User: The target is a heavy-metal-associated domain-containing protein from Alphaproteobacteria: MKLCIPDMSCSHCVMAIEKAVLAAEPAAVVACDLEKRIVEISSLRQPDNILRVIRDAGYEPTTLVSN

The starting binder is a nanobody: QVQLVESGGGSVQAGGSLRLSCAASGNTSSITRYGWFRQAPGKEREGVAALDVASRRTYYADSVKGRFTVSLDNAKNTVYLQMNSLKPEDTALYYCAAAAHLYDPGGQLIGIKAYWGQGTQVTVSA

Predicted complex (target, then binder):
């Protein structure tokens, strides 16, 4: 799952999002690019739950889909 | 920059055991987390185990819990996956993954980089 998170503006945001995702999906791998505001998460069992936990952490993710 | 090399795959009868190794090289001090993933033919890649480097906490998918054990030899920068009581449904290409925190010259976290190995095949015969 590849997400754009425009509000991810600082290193604190990166760590908060990583922590929230791993709390919900402990076996996931989280990759993050702060400059591009992109988060990529591998091995999701409940992708809608991941969107919810990121929103609960105070961010608005947009799912990126390749055509 | 990190490189991951898996080894230890092979063929085994159901009920058998295998131990996978993943040797990390390069900037290994930046690695915060290791993971093992697998992909069976016609299926999506799934996470099977993870290890947090700082806390040494381990996590497992329900399908492998109690059978698989992930461990880290920090001196060798090598993560292991001990697979016991193997089943035919464990047949897959197994990948090692690592997540590393990336910092700018001023010491600010600017990202998390994921690194993947080439994969090692595990085949479990009935």
């Amino acid at each position: 799952m590849k997400l754009c998170i425009p509000d991810m503006s600082c290193s604190h945001c990166v760590m908060a999002i990583e922590k929230a995702v791993l709390a919900a999906e402990p076996a996931a791998v989280v990759a993050c690019d702060l400059e591009k505001r992109i988060v990529e998460i591998s091995s999701l069992r409940q992708p809608d739950n991941i969107l919810r936990v990121i929103r609960d952490a105070g961010y608005e993710p947009t799912t990126l889909v390749s055509n | 920059q990190v490189q991951l090399v898996e080894s230890g795959g092979g063929s085994v009868q159901a009920g058998g055991s295998l131990r996978l190794s993943c040797a990390a090289s390069g900037n290994t001090s930046s690695i915060t987390r290791y993971g093992w993933f697998r992909q069976a033919p016609g299926k999506e890649r799934e996470g099977v185990a993870a290890l947090d480097v700082a806390s040494r906490r381990t996590y497992y998918a329900d399908s492998v819990k109690g059978r698989f054990t992930v461990s880290l030899d920090n001196a060798k920068n090598t993560v292991y996956l001990q697979m016991n009581s193997l089943k035919p449904e464990d047949t897959a290409l197994y990948y090692c993954a690592a997540a590393a925190h990336l910092y700018d010259p001023g010491g600010q976290l600017i990202g998390i980089k994921a690194y993947w190995g080439q994969g090692t095949q595990v085949t479990v015969s009935a």

Where do they meet?

Advisor: The site spans the target's helical residues S11, V14, M15, E18, L22 and L34, its strand from V29 to D33, and the loop from P26 to A28. The binder, numbered sequentially along its chain, contributes R33 in CDR1, Y59 in CDR2, framework residues F37 and W116, and H101, L109, I110 and I112 in CDR3.

All structures and binding effects here, however plausible, are computed rather than measured. Each mutant is built on and compared with the best binder so far, called the reference.

User: In what direction, if any, would R33W+I112E move predicted binding?

Advisor: Sharply downward, and the complex cannot be modelled reliably. In the reference, R33 lies against target L22 and hydrogen-bonds to the backbone of P26, while I112 nestles among target V14, E18, A31 and C32. Glutamate would bring a negative charge into that largely nonpolar spot, beside E18, though tryptophan may share the blame.

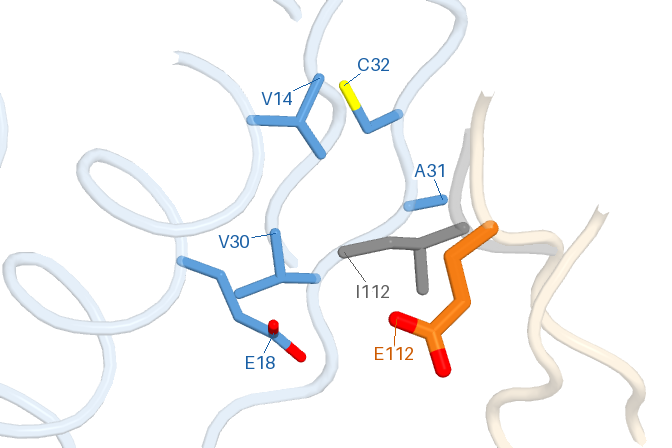
I112E laid onto the earlier design's pose near target V14, E18 and C32, with the old side chain gray, the new one orange and target residues blue. Each close-up shows one of several predicted models, with close polar atoms joined by dashes; the description keeps to bonds found in a majority of the models.

User: Is predicted binding lower or higher after D52E+H101Y+L109F?

Advisor: Higher, so this becomes the reference. Y101 keeps histidine's hydrogen bond to target E18 and adds contact with M15. F109 covers target S11, V14 and M15, as leucine does, while position 52 in CDR2 has no lasting contact either way. The aromatic rings plausibly cover the helix better, but their contributions are not separated.

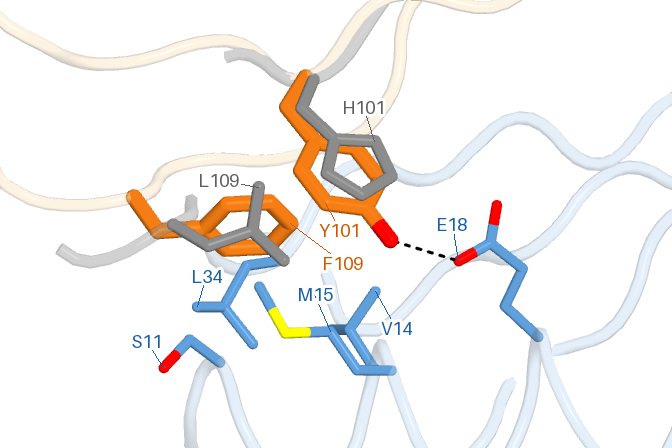
L109F and H101Y with target S11, V14, M15 and E18.

User: Is R33L+A97V+I110N expected to retain less affinity than the reference?

Advisor: Yes, it is expected to retain less. L33 still touches target L22 but cannot make arginine's side-chain hydrogen bond to P26, a plausible cost. V97 in CDR3 meets target V29 more fully than alanine, while binder W116 loses it. N110 preserves the backbone hydrogen bond to target L34.

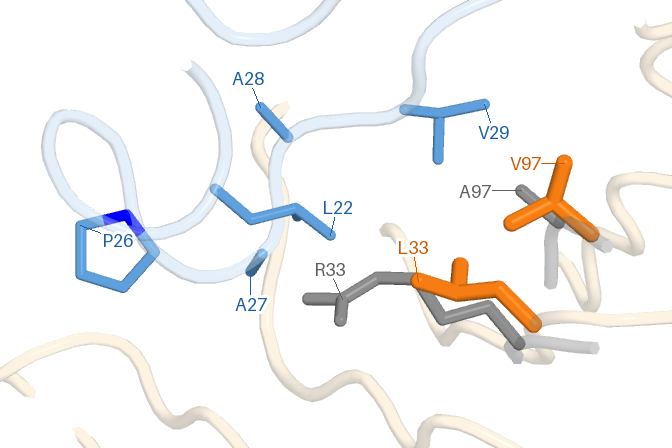
R33L and A97V with target L22, P26 and V29.

User: Would F109L+A114G be a gain or a loss for predicted binding?

Advisor: A loss. Leucine reaches the same target residues as phenylalanine, and position 114 in CDR3 only grazes target V29 and A31 either way. However, binder Y101 loses target M15, and binder F37 loses A27. The ring at 109 may support neighbouring contacts, or glycine may loosen the loop.

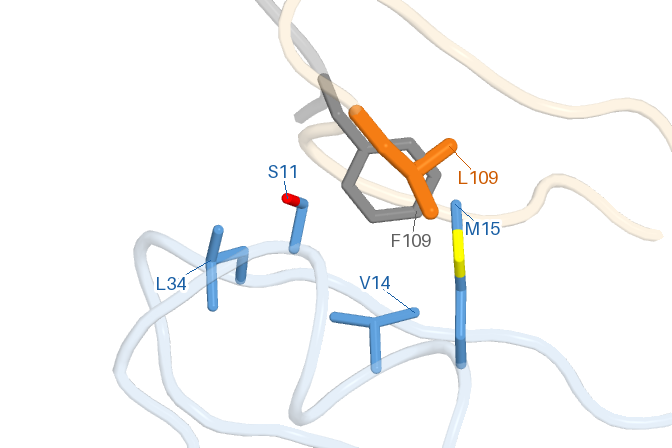
F109L with target S11, V14, M15 and L34.

User: Is R33F+Y101K modelled as a poorer binder than the reference?

Advisor: Yes, far poorer, with no dependable placement on the target. Phenylalanine cannot replace arginine's hydrogen bond to target P26. Lysine could in principle pair with target E18, but lacks tyrosine's flat face for M15. Disturbing both positions together may be too much.

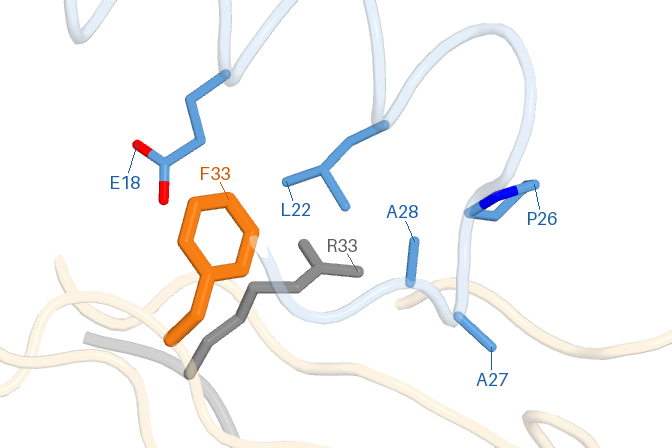
R33F with target L22, P26 and A28.

User: Which way would I110V+I112Y move predicted binding?

Advisor: Downward. V110 keeps the backbone bond to target L34 and adds packing there. Y112 keeps the backbone bond to target C32 and hydrogen-bonds to E18, but loses A31. Meanwhile binder Y101 loses both M15 and its bond to E18, and binder D104 approaches the similarly charged target E35. The bulky ring seems to displace useful contacts.

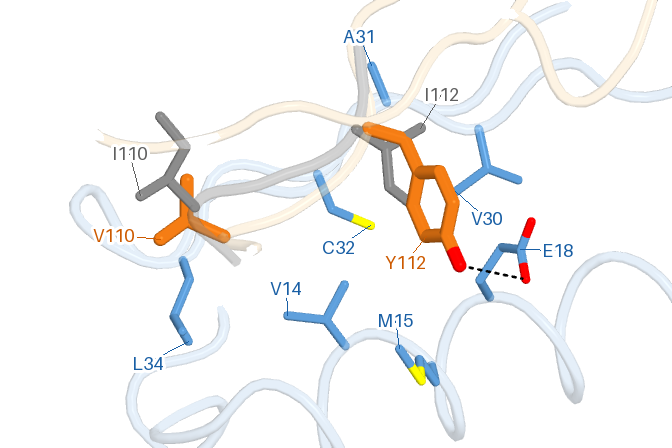
I112Y and I110V with target V14, E18, C32 and L34.

User: Does predicted binding end up lower or higher with Y101P+I110Y?

Advisor: Lower. Proline gives up tyrosine's contacts with target M15 and E18, while Y110 maintains the backbone bond to target L34. Binder R33 gains a hydrogen bond to the backbone of target A28, but that apparently does not offset losing hold of the helix.

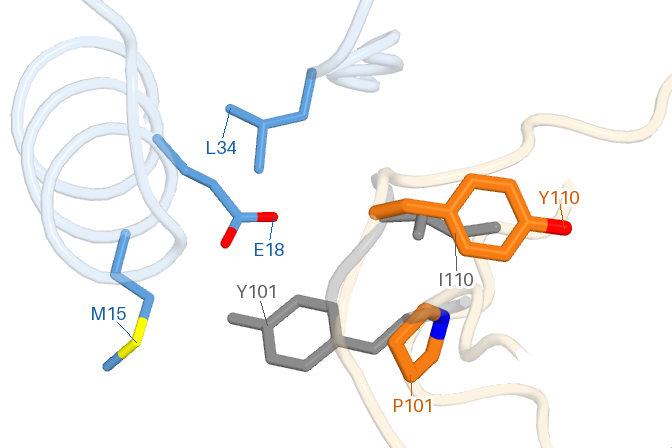
I110Y and Y101P with target M15, E18 and L34.

User: Would A54R+I110S retain less predicted affinity than the reference?

Advisor: No, it retains about the same, and the reference stands. Position 54 in CDR2 makes no lasting contact as alanine or arginine. S110 bonds to target L34 through the backbone just as isoleucine does, suggesting that a large hydrophobic side chain is unnecessary there.

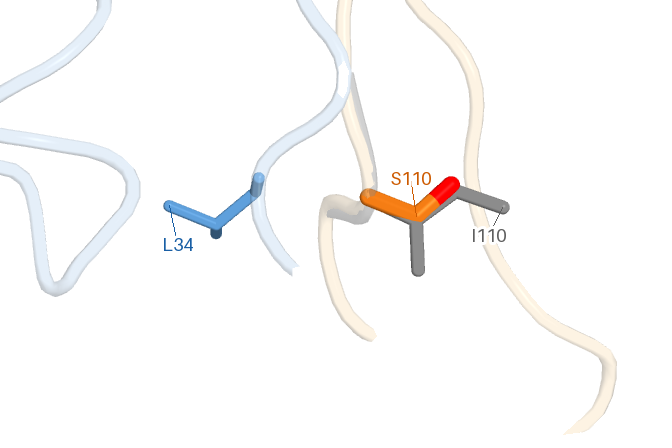
I110S with target L34.

User: Is Y59M+F109T a predicted gain or loss?

Advisor: A loss. M59 still rests against target P26, but the small, polar T109 only brushes S11, V14 and M15, which phenylalanine covers. Binder Q108 picks up a hydrogen bond to target S11, and binder I112 reaches V30. Thinner coverage of the helix is the likeliest cost.

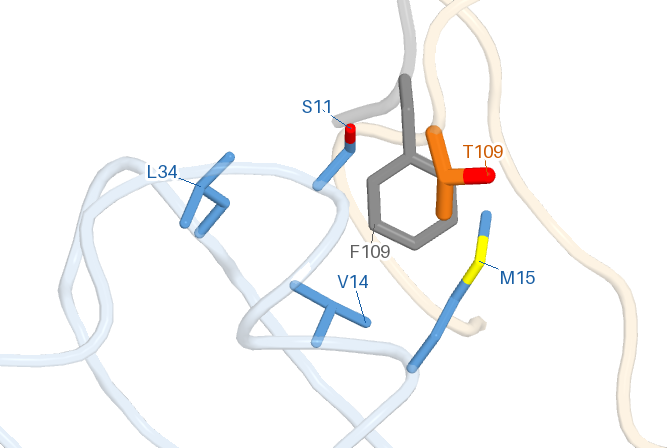
F109T with target S11, V14 and M15.

User: Is I110L+I112M predicted to be a poorer binder than the reference?

Advisor: Yes, a poorer one. The backbone bonds to target L34 and C32 survive. M112 trades target A31 for V30, and binder F37 loses A27. Branched isoleucine may suit this strand-like pairing better than flexible methionine, but the contacts offer no clear explanation.

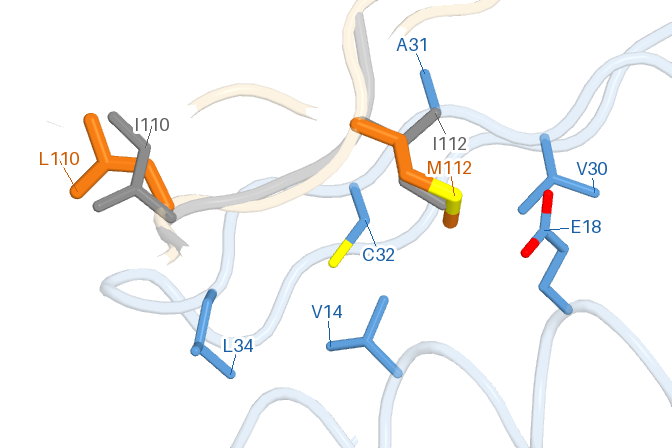
I112M and I110L with target V30, A31, C32 and L34.

User: In what direction would R33S+Y101R+I112F shift predicted binding?

Advisor: Steeply downward, leaving no trustworthy model of the complex. Serine is probably too short to span target L22 and P26, arginine replaces the ring lying on M15, and phenylalanine may crowd the space between V14 and C32. Any of these could contribute.

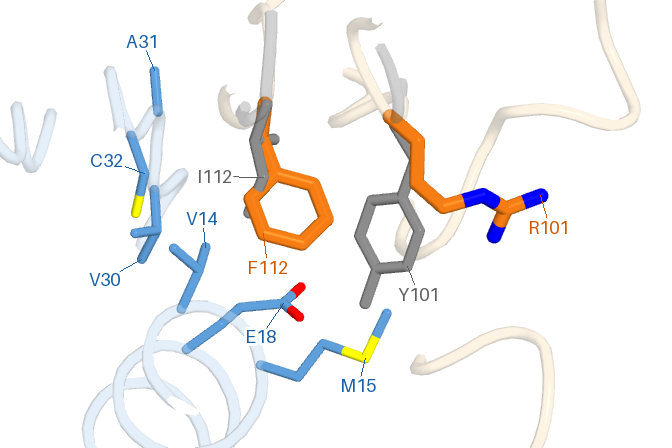
I112F and Y101R with target V14, M15, E18 and C32.

User: Is binding computed to be lower or higher after R33M+Y59N+I112V?

Advisor: Much lower, and the binder's placement is too uncertain to read contacts from. Methionine cannot donate arginine's hydrogen bond to target P26, and asparagine offers that proline less surface than tyrosine. Valine would fill less space beside target V14. Their separate effects are unknown.

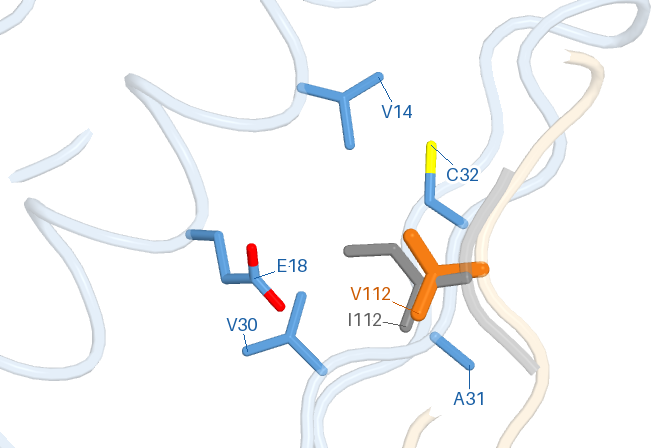
I112V with target V14, E18, A31 and C32.

User: Does Y59R+F109I+A114G keep less predicted affinity than the reference?

Advisor: Yes, far less. R59 still touches target P26, and G114 skims the strand as alanine does. I109 keeps target M15 but loses S11 and V14, and binder Y101 comes off M15. Binder Q108 bonds to target S11 and binder I112 reaches V30, yet the pattern again suggests that uncovering the helix is costly.

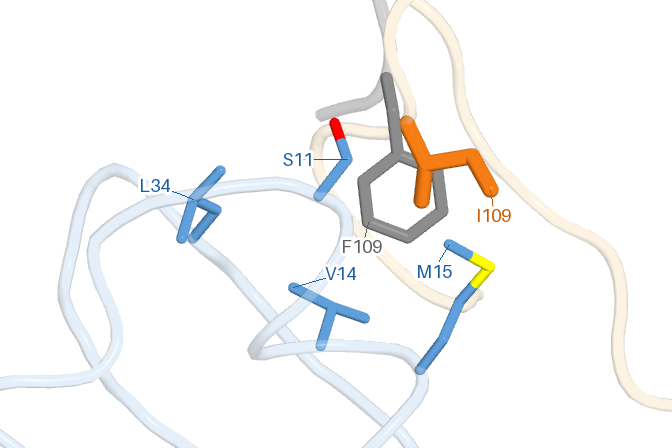
F109I with target S11, V14 and M15.

User: Would R33Y+Y101R count as a gain or a loss in the predictions?

Advisor: A loss. Y33 stays against target L22, but its hydrogen bond goes to the backbone of V30 instead of P26. R101 touches target M15 yet loses the bond to E18, despite their opposite charges. Either altered bond could account for the drop.

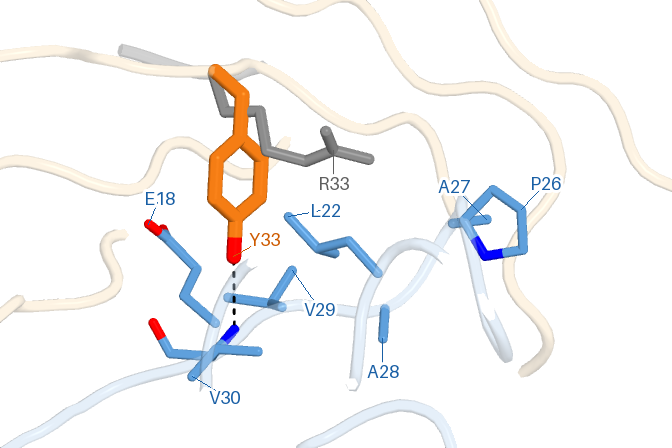
R33Y with target L22, P26 and V30.

User: Is A99M+I110T expected to bind more poorly than the reference?

Advisor: No, it is expected to bind better and becomes the reference. Alanine at 99 in CDR3 hardly reaches target V30, whereas methionine lies against E18, V29 and V30. Binder I112 also gains V30, and T110 keeps the backbone bond to target L34. Methionine plausibly fills a gap between helix and strand, though threonine may help too.

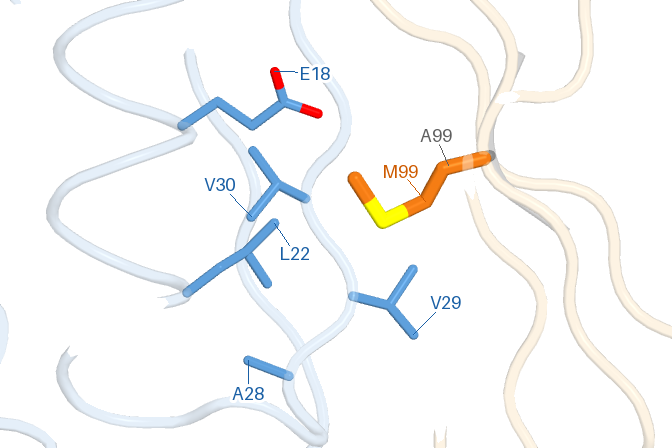
A99M with target E18, V29 and V30.

User: Where would A50T+R57S take predicted binding?

Advisor: Upward, making this the new reference. In CDR2, A50 just grazes target P26, while the larger T50 sits against A27. Position 57 has no lasting contact before or after. Binder R33 gains a bond to the backbone of target A28 and binder F109 reaches L34, although M99 loses target E18 and V30, and F37 loses A27. A snugger fit at the target's loop may outweigh those losses.

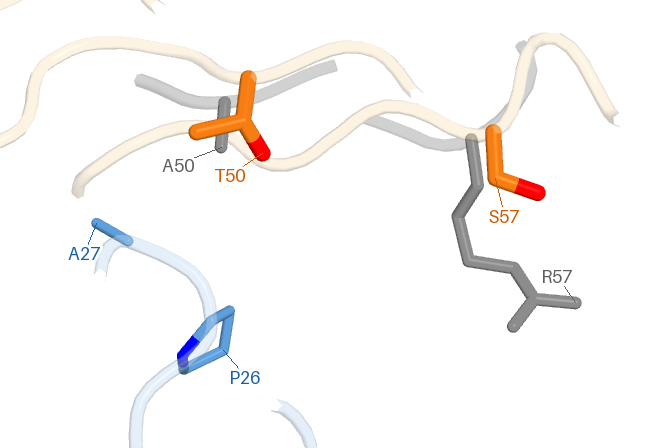
A50T and R57S with target P26 and A27.

User: Is predicted binding lower or higher with T50A+Y101R+T110Y?

Advisor: Lower. R101 keeps target M15 and forms a salt bridge with E18, and Y110 retains the backbone bond to L34. But A50 gives up target A27, binder R33 loses its bond to A28, and binder I112 loses V30. The binder's M99 and F37 regain their earlier contacts. That reversal suggests T50 shapes the fit at the loop, and the salt bridge does not rescue this combination.

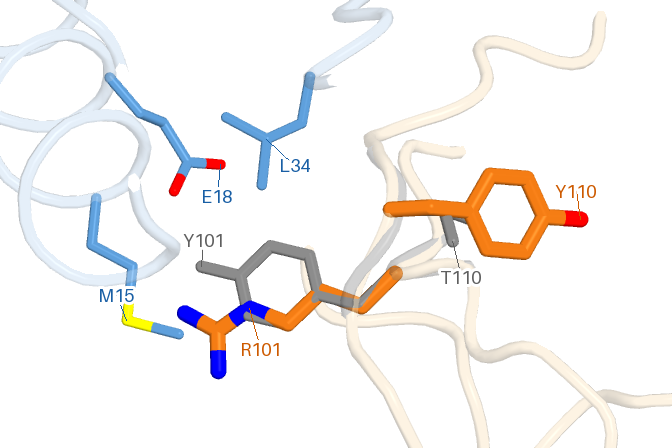
T110Y and Y101R with target M15, E18 and L34.

User: Which design comes out best overall?

Advisor: The one carrying A50T+D52E+R57S+A99M+H101Y+L109F+I110T. It is predicted to bind far better than the start, with moderate confidence in the modelled interface.

Its sequence is: QVQLVESGGGSVQAGGSLRLSCAASGNTSSITRYGWFRQAPGKEREGVATLEVASRSTYYADSVKGRFTVSLDNAKNTVYLQMNSLKPEDTALYYCAAMAYLYDPGGQFTGIKAYWGQGTQVTVSA

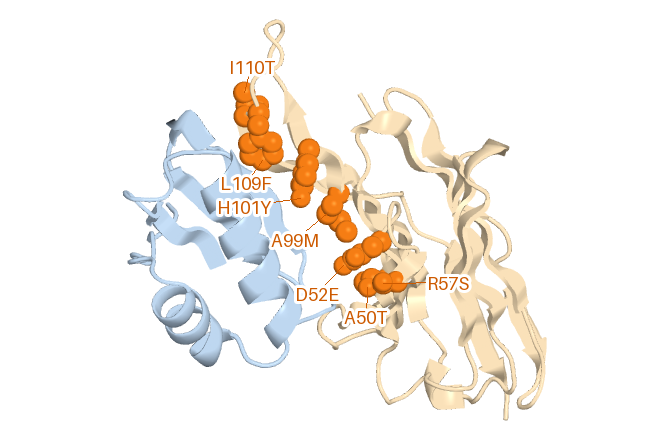
The final complex, with the target pale blue, the binder pale orange and side chains that differ from the start as orange spheres.

User: What does this target want from a binder?

Advisor: The predictions favor aromatic coverage of the target's helix, with binder F109 over S11, V14, M15 and L34, and binder Y101 on M15 while hydrogen-bonding to E18. They also favor backbone pairing from binder positions 110 and 112 to target L34 and C32. Position 110 keeps its bond with varied side chains, and threonine serves well. Position 112 appears to want isoleucine, compact and hydrophobic.

At the target's loop, the favored arrangement has binder R33 lying along L22 and bonding to the backbones of P26 and A28, with Y59 against P26 and T50 against A27. Binder F37 and W116 cover target V29, and methionine's longer reach seems useful at binder position 99.

The predictions argue against replacing R33 or I112, shrinking F109, putting proline or a positive charge at 101, or putting glycine at 114. Every mutant combines changes, so these preferences are inferred from patterns across mutants, and none is established for a single residue alone.